# Reading an acidic, greasy strand: a minibinder against pseudouridine synthase D

The target is ribosomal large subunit pseudouridine synthase D from Saccharospirillaceae, an enzyme that modifies ribosomal RNA; the sequence shown may be just one of its domains. The binder is a 77-residue helical minibinder.

Target sequence: MEIDAVLEVEAGDPQIAIDFLLSNVNLSKTRLKDLMNKGGVWRVNLAGDRQRIRRAMTDIFVGEQIEIFYDEAILTAKPIIPELLHDAGQYSVWNKPAGMTLDGTDFGDTNSFCRALDFQFKPVRENFWISAIDYQSTGLVVLAHTRKAALAFSETFDPDGFHNAMVHYRADVGGETPEELAIVAPLDNQPAQTRIRKIRYDARPDRSVIDIWLVTGRPEQARRHLAGQGHPIVGDEVYGSADEDAMGLRLRAIELSFDCPVSGQNRYFTLVK

Starting binder: MEEIEHLIRKIERSIELHLERIEKIIEEGFSEKNKKEAKRALKSMIDQVKFLLKKLIEAIADYFGIPELKDLKKFLD

The two are predicted to dock like this:
Amino acid sequence: MEIDAVLEVEAGDPQIAIDFLLSNVNLSKTRLKDLMNKGGVWRVNLAGDRQRIRRAMTDIFVGEQIEIFYDEAILTAKPIIPELLHDAGQYSVWNKPAGMTLDGTDFGDTNSFCRALDFQFKPVRENFWISAIDYQSTGLVVLAHTRKAALAFSETFDPDGFHNAMVHYRADVGGETPEELAIVAPLDNQPAQTRIRKIRYDARPDRSVIDIWLVTGRPEQARRHLAGQGHPIVGDEVYGSADEDAMGLRLRAIELSFDCPVSGQNRYFTLVK
Amino acid sequence: MEEIEHLIRKIERSIELHLERIEKIIEEGFSEKNKKEAKRALKSMIDQVKFLLKKLIEAIADYFGIPELKDLKKFLD
């Protein structure tokens, strides 16, 4: 059972979130409370700001819109837990499994990386994303937890060229790629370079498995460069064609290295055995 | 009756909001993602209207004292 509805609070409606939802949708109180806790209920206020409603007793106001996104399979899905590989305090390195979003979807955020970070670290830490890192990928990711580390990583993973750092992806892409290729097409009118090497080509279903190395660190660079070459990454809904048979974006970070922003010592992580 | 008028407004507004959403999906163009989203939005509009119509049937039956009209709700299951 799925619900994807937009509701408006009108004069005469209940002005407490749970009471409003009970009078406007066919779900039990228990199910609605669970959905709110898991992030499937949103409020659009009169200024147009969109925020999740997590608490049943939240005040709502005439003219506001309440969005409800319910999918029983998503709501009851087993937890997905990322693996913490290294906690340096000011930054952390993780192995992200398949099926984990960055900060959730309209239908909820229970299996999101942001929620996993908040459960892992007490007290909750700030999160600073590194623009060169594609957080929709699986496998290795690094993020900063302080402004100082974030600034250091912006220099290390410099969009114009990394300094003593490496990001190595493995991906499934459409069609047959060259054995090796350096992609130098600009991104957002900025110089960009990605190197690839074909591991193999599978004629059925006409896909290549490739290695990818970022030479520059433009946002979403691997995905954009490969799509621009006519070899979109399998499962890329933004730069490619969504494949209903894919389990999301088939882009996996398998090697990551960088100089520690605290000590200067080089750190190396790999998922290749 | 205020309840009947309120339910009519709720039904009208629900249809309007869902149709606006479907129109935006169509303007984004054809894709497998948009096909799934449009189907979901349309089904949810229908289900919500059914829910509100059941409430409207109750309100009209009560207002006019015609309790047998409540049997019409079974056609909305």

The site poses a mixed chemical problem. Along one target strand, acidic Glu2, Asp4 and Glu8 are interspersed with greasy Ile3, Ala5, Val6 and Leu7. Acidic Glu10 and Asp13 follow in a loop, and Ser23 to Asn26 form a neighboring patch. A binder has to answer charge and grease almost side by side. The starting design does so with two helices: helix 1 lines up His6, Arg9, Lys10, Arg13, Leu17, His18 and Arg21, while helix 2 brings Arg40, Ser44, Phe51 and Lys55.

Both the structures and the outcomes here are computed, not measured: each effect comes from comparing how a structure prediction model scores the interfaces. Each round is judged against the incumbent, the best design so far.

## His18→Arg / Gln48→Tyr

On helix 1, binder His18 packs against target Ala5. On helix 2, Gln48 only grazes Ala5, Leu7 and Asn24. Can a positive charge at 18 and a large aromatic ring at 48 improve on them?

Result: the pair ranks worse, and the starting design stays the incumbent. Neither new side chain is placed reliably, so the contacts cannot say which swap does the harm. One plausible inference is that a charged Arg is a poor match for small, nonpolar Ala5.

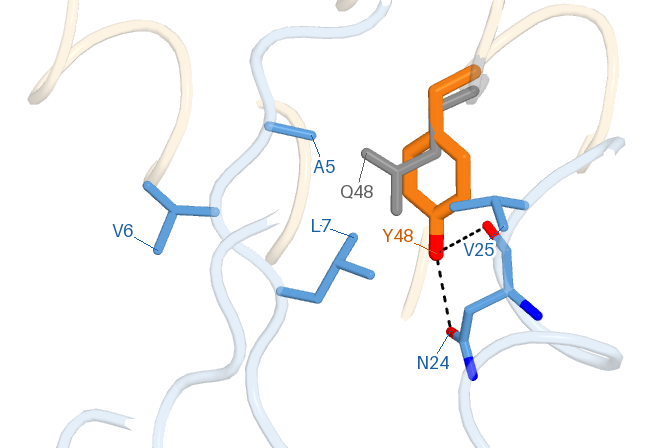
Gln48→Tyr near target Ala5, Val6, Leu7, Asn24 and Val25, with the old side chain in gray, the new one in orange and the target's residues in blue. Throughout, dashed lines are the polar contacts of just the one model drawn; some don't hold up in repeat predictions, and the text doesn't count them.

## Arg9→Lys / Arg21→Asn

Both residues sit on helix 1 and form salt bridges, Arg9 with target Glu10 and Arg21 with Asp4. The first swap keeps the positive charge; the second removes it. Does the interface notice?

Result: hardly at all. Predicted affinity is about level, and the incumbent is retained. Lys9 still pairs with Glu10 and also packs on it, as its matching charge would suggest. Asn21 has no lasting target contact, so the lost Asp4 salt bridge carries no visible cost in this pairing.

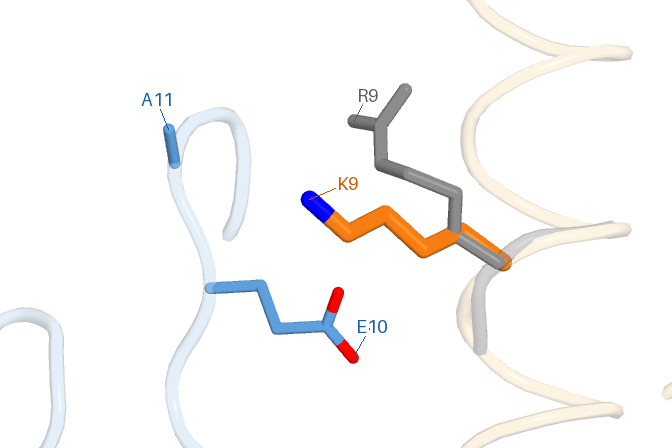
Arg9→Lys beside target Glu10 and Ala11.

## Glu28→Ser / Ser44→Arg

Glu28, on helix 1, has no stable contact with the target. Ser44, on helix 2, is small and close in: it packs on Asp4 and hydrogen-bonds to that residue's backbone. Would a long, positive side chain at 44 do better beside an acid?

Result: the double swap is predicted to bind more weakly, so the incumbent is unchanged. The model is unsure where either new side chain goes. Arg44 may simply be too large for a spot that holds a serine, but the two effects cannot be separated.

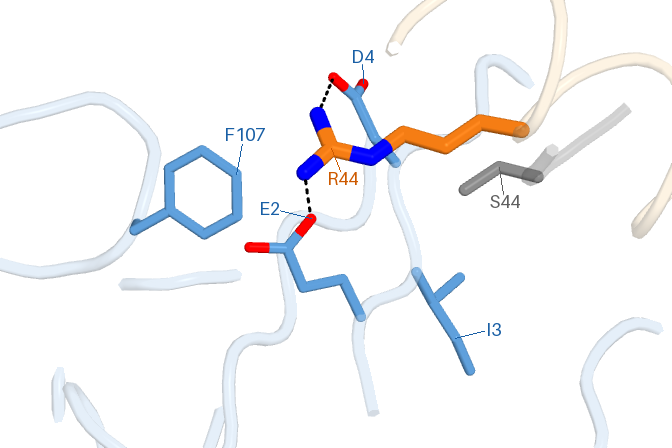
Ser44→Arg near target Glu2, Ile3, Asp4 and Phe107.

## Lys10→Met

Lys10 is a busy helix 1 residue. It hydrogen-bonds to the backbone of target Glu8 and to Asn24, and it both packs on and forms a salt bridge with Asp13. Can an uncharged side chain of similar length stand in?

Result: predicted affinity falls, and Lys10 stays. With only one swap in play, the loss belongs to this position. Met10 is not confidently placed, but it cannot supply the positive charge that pairs with Asp13, which probably matters here.

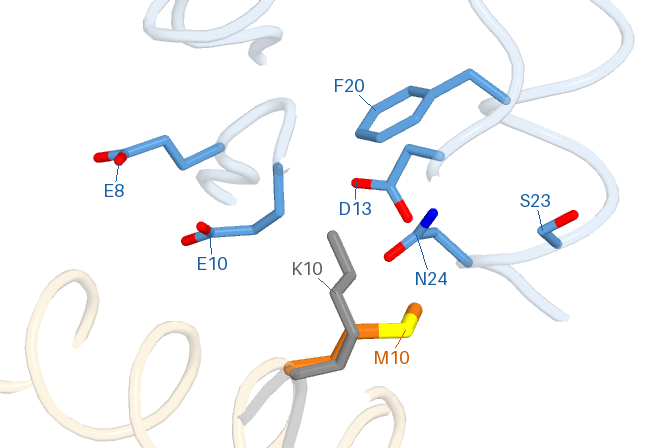
Lys10→Met among target Glu8, Glu10, Asp13, Phe20, Ser23 and Asn24.

## His18→Trp

Position 18 returns, this time alone. The incumbent's His18 packs on target Ala5. What happens when a much larger, greasier aromatic takes its place?

Result: this design ranks better and becomes the incumbent, carrying Trp18 forward. The contacts do not fully explain it, since Trp18 itself holds no steady contact with the target. Nearby on helix 2, Ser44 now packs on Ile3 and Met45 on Ala5, while Arg9 loses its salt bridge with Glu10. The gain may therefore be indirect.

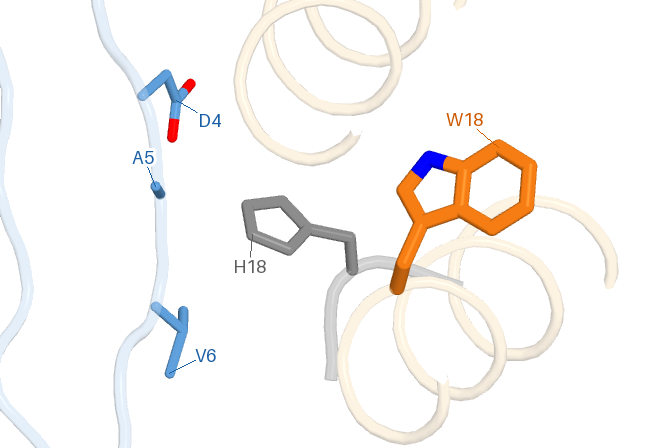
His18→Trp near target Asp4, Ala5 and Val6.

## His6→Ser / Arg21→Tyr

At the start of helix 1, His6 packs on target Gly12 and Asp13, hydrogen-bonds to Asp13 and also to the backbone of Ala11. Further along, Arg21 forms a salt bridge with Asp4. Can a small polar residue and an aromatic one take over?

Result: no; this round ranks far worse, and the incumbent keeps both originals. Neither replacement has a dependable position in the model. Ser6 is smaller than His and Tyr21 lacks Arg's positive charge, so either could contribute, but the blame cannot be divided.

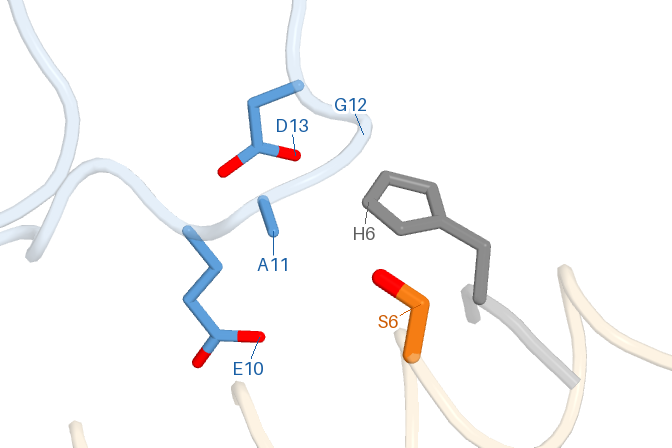
His6→Ser by target Glu10, Ala11, Gly12 and Asp13.

## Leu17→Ile

In the middle of helix 1, Leu17 packs on target Val6 and Leu7. Does it matter which of two similarly sized greasy side chains sits there?

Result: not noticeably. Predicted affinity barely moves, and the incumbent keeps Leu17. Ile17 still packs on Val6 but gives up Leu7, while Arg21 picks up packing on Val6. Keeping a nonpolar side chain of the same size probably explains the even outcome.

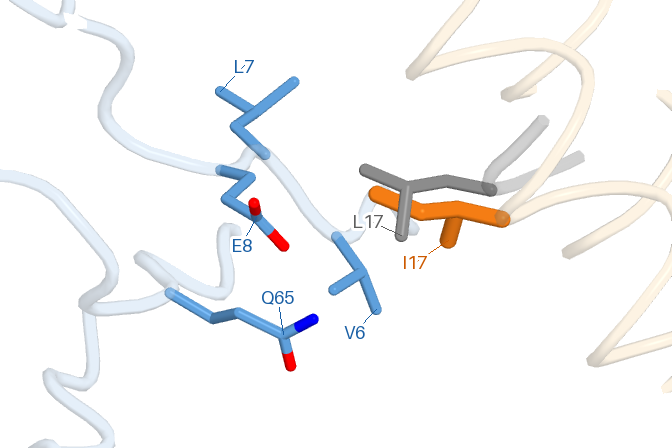
Leu17→Ile facing target Val6, Leu7, Glu8 and Gln65.

## Ala41→Ile / Gln48→Ile

Both positions are on helix 2. Ala41 scarcely reaches target Asp4, and Gln48 lays a polar side chain against greasy Leu7. Do two branched, nonpolar side chains make better use of this face?

Result: the pair is predicted to bind more tightly, and both swaps join the incumbent. Ile48 now packs on Leu7 and Val25, a natural match of grease with grease. Ile41 packs on Asp4, and Arg21 gains packing on Asp4 and Val6. Against that, Met45 lets go of Ala5 and binder Glu32 comes near like-charged Glu244. The shares of the two swaps remain unknown.

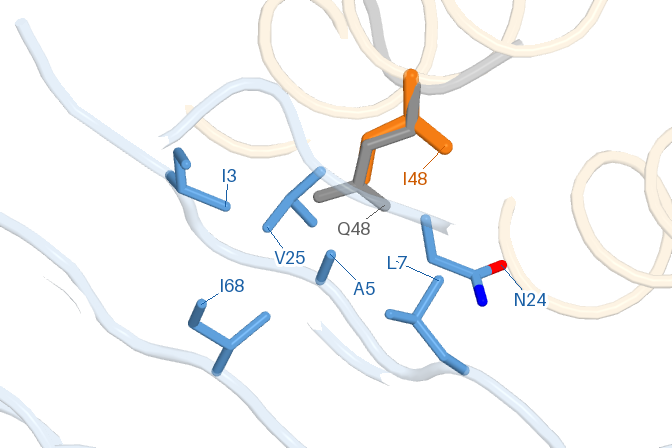
Gln48→Ile near target Ile3, Ala5, Leu7, Asn24, Val25 and Ile68.

## Arg13→Tyr / Leu17→Phe

Helix 1's Arg13 packs on target Glu8 and Glu10 and forms a salt bridge with Glu8. Leu17 packs on Val6 and Leu7. Can two aromatic rings replace a charge and a compact greasy side chain?

Result: predicted affinity drops sharply, and the incumbent stands. Tyr13 packs only on Glu10, without the salt bridge. Phe17 touches Val6 and Glu8 but loses Leu7. Packing by Arg21 on Val6, Ile41 on Asp4 and Ile48 on Leu7 disappears too. Lost charge and added bulk are both reasonable suspects, and this round cannot separate them.

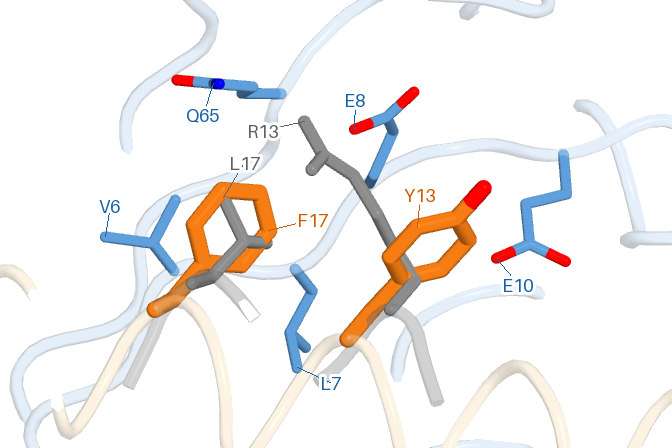
Arg13→Tyr and Leu17→Phe against target Val6, Leu7, Glu8, Glu10 and Gln65.

## Phe51→Ile

On helix 2, Phe51 packs on target Asn24, Val25 and Asn26. Is its aromatic ring needed, or will a smaller nonpolar side chain do?

Result: the single swap ranks worse, so Phe51 remains. Ile51 keeps Val25 and Asn26 but loses Asn24. The smaller side chain probably covers less of this patch. The change also relieves the closeness of Glu32 to Glu244, which evidently does not make up the difference.

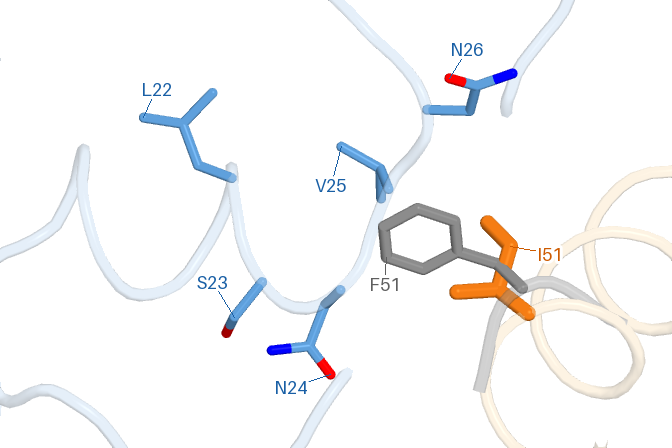
Phe51→Ile over target Leu22, Ser23, Asn24, Val25 and Asn26.

## Trp18→Phe / Ile66→Glu

Trp18, carried by the incumbent, still has no steady target contact. Neither does Ile66, which lies in a binder loop. Does a smaller aromatic at 18, together with a charged residue at 66, change anything?

Result: yes, predicted affinity rises, and both swaps are carried forward. Phe18 packs on target Ala5, where a smaller ring may fit more readily. Glu66 remains without contact, so any contribution from it is unexplained. Glu32 is no longer close to Glu244, though Ile41 loses its packing on Asp4.

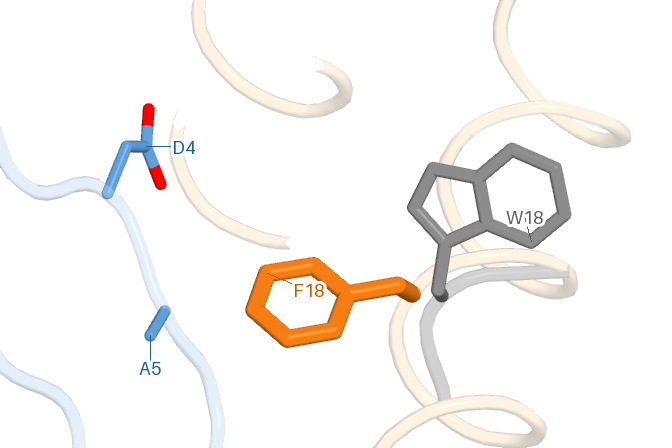
Trp18→Phe beside target Asp4 and Ala5.

## Glu12→Lys

Glu12 is on helix 1 but makes no steady contact with the target. Given so many acids on the other side, does reversing its charge help?

Result: the design scores about even with the incumbent, which keeps Glu12. Lys12 finds no steady contact either, so a small effect is unsurprising. Elsewhere, Ile41 regains packing on Asp4 while His6 loses its hydrogen bond to the backbone of Ala11.

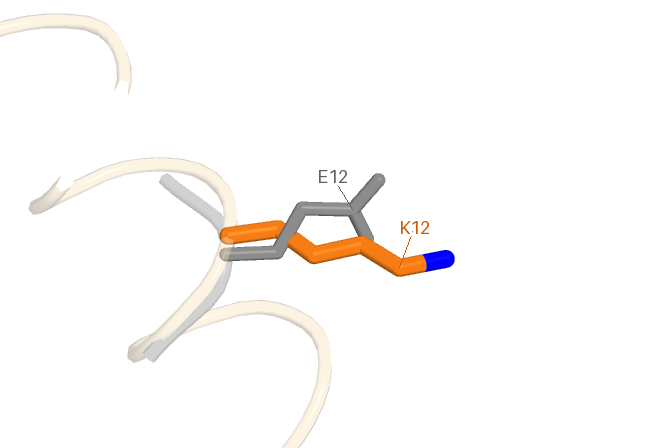
Glu12→Lys, with no target residue close enough to be drawn.

## Lys55→Ala

Near the far end of the helix 2 interface, Lys55 hydrogen-bonds to the backbone of target Ser23. How much does the design depend on that bond?

Result: apparently little. Predicted affinity is nearly the same, and Lys55 stays in the incumbent. Ala55 makes no steady contact, while Ile41 again packs on Asp4. The bond looks close to dispensable in this setting.

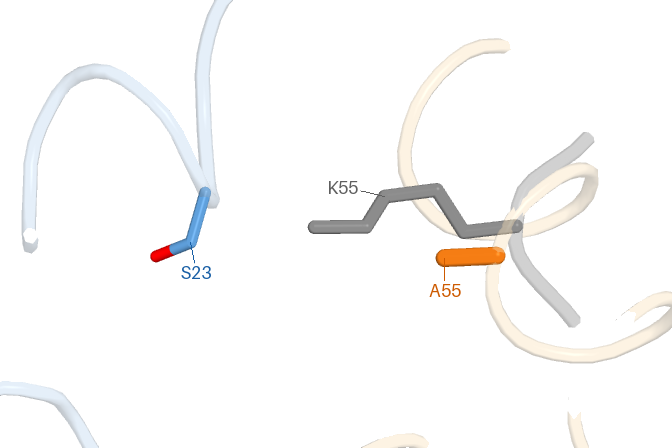
Lys55→Ala near target Ser23.

## Leu17→Tyr / Arg40→Ala

Leu17 packs on target Val6 and Leu7. Arg40, on helix 2, packs on Glu2, Asp4 and Phe107 and forms a salt bridge with Asp4. Can a polar aromatic at 17 make up for trimming Arg40 away?

Result: the pair ranks far worse, and the incumbent is untouched. Tyr17 does gain hydrogen bonds to Glu8 and Gln65, but it gives up Val6 and Leu7. Ala40 only brushes Glu2, and Arg13 stops packing on Glu8. Losing greasy packing and a salt bridge together plausibly costs more than the new bonds return.

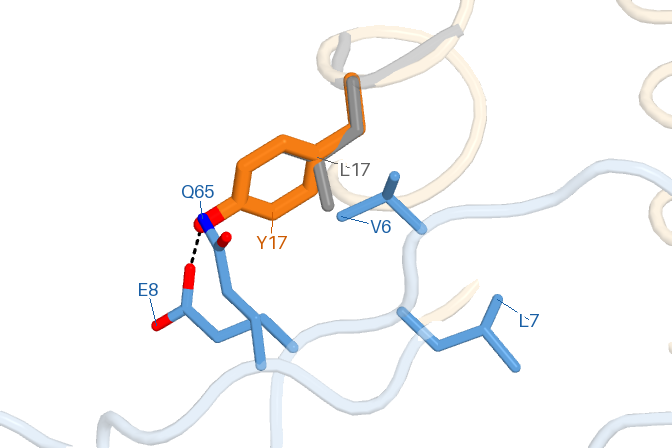
Leu17→Tyr near target Val6, Leu7, Glu8 and Gln65.

## The best design

The overall best carries His18→Phe, Ala41→Ile, Gln48→Ile and Ile66→Glu. It ranks far better than the starting design, and its interface is modelled with confidence.

Final binder: MEEIEHLIRKIERSIELFLERIEKIIEEGFSEKNKKEAKRILKSMIDIVKFLLKKLIEAIADYFGEPELKDLKKFLD

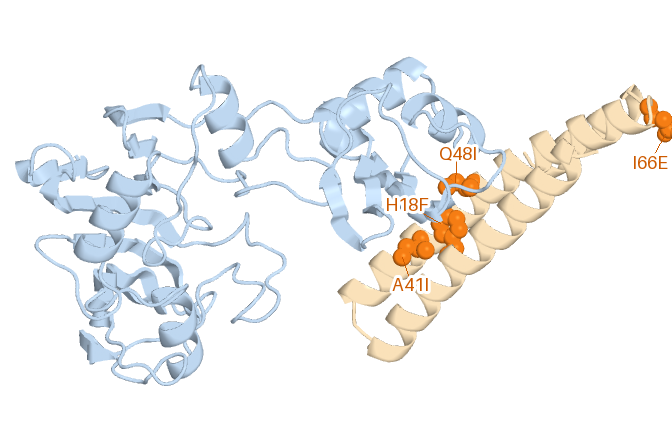
The whole complex, with the target in pale blue, the binder in pale orange and the side chains that differ from the start as orange spheres.

## What this target wants from a binder

The predictions favor positive charge facing the acids. Lys10 has the clearest support, because replacing it alone is costly. Arg13 and Arg40 fit the same pattern, but each was lost only alongside a change at 17. Arg21 is less certain: Asn is tolerated there in one pairing, while Tyr belongs to a pair that fails badly. His6 shares that doubt, though its contacts around Asp13 make it worth keeping.

Between the charges, the predictions favor grease of the right size. Position 17 accepts Leu or Ile, while both rounds with a larger aromatic there fare far worse, each with a second swap involved. Position 18 favors a nonpolar aromatic, Trp over His and then Phe in company with Glu66. Ile48 suits Leu7 and Val25, although its gain is shared with Ile41. Phe51 should stay aromatic rather than shrink to Ile.

What to avoid is removing the charge at 10 or trimming the ring at 51. A bulky Arg at 44 and an Arg at 18 also look unpromising, though both were tried only in pairs. Positions 12 and 55 appear forgiving, at least for the swaps tried here.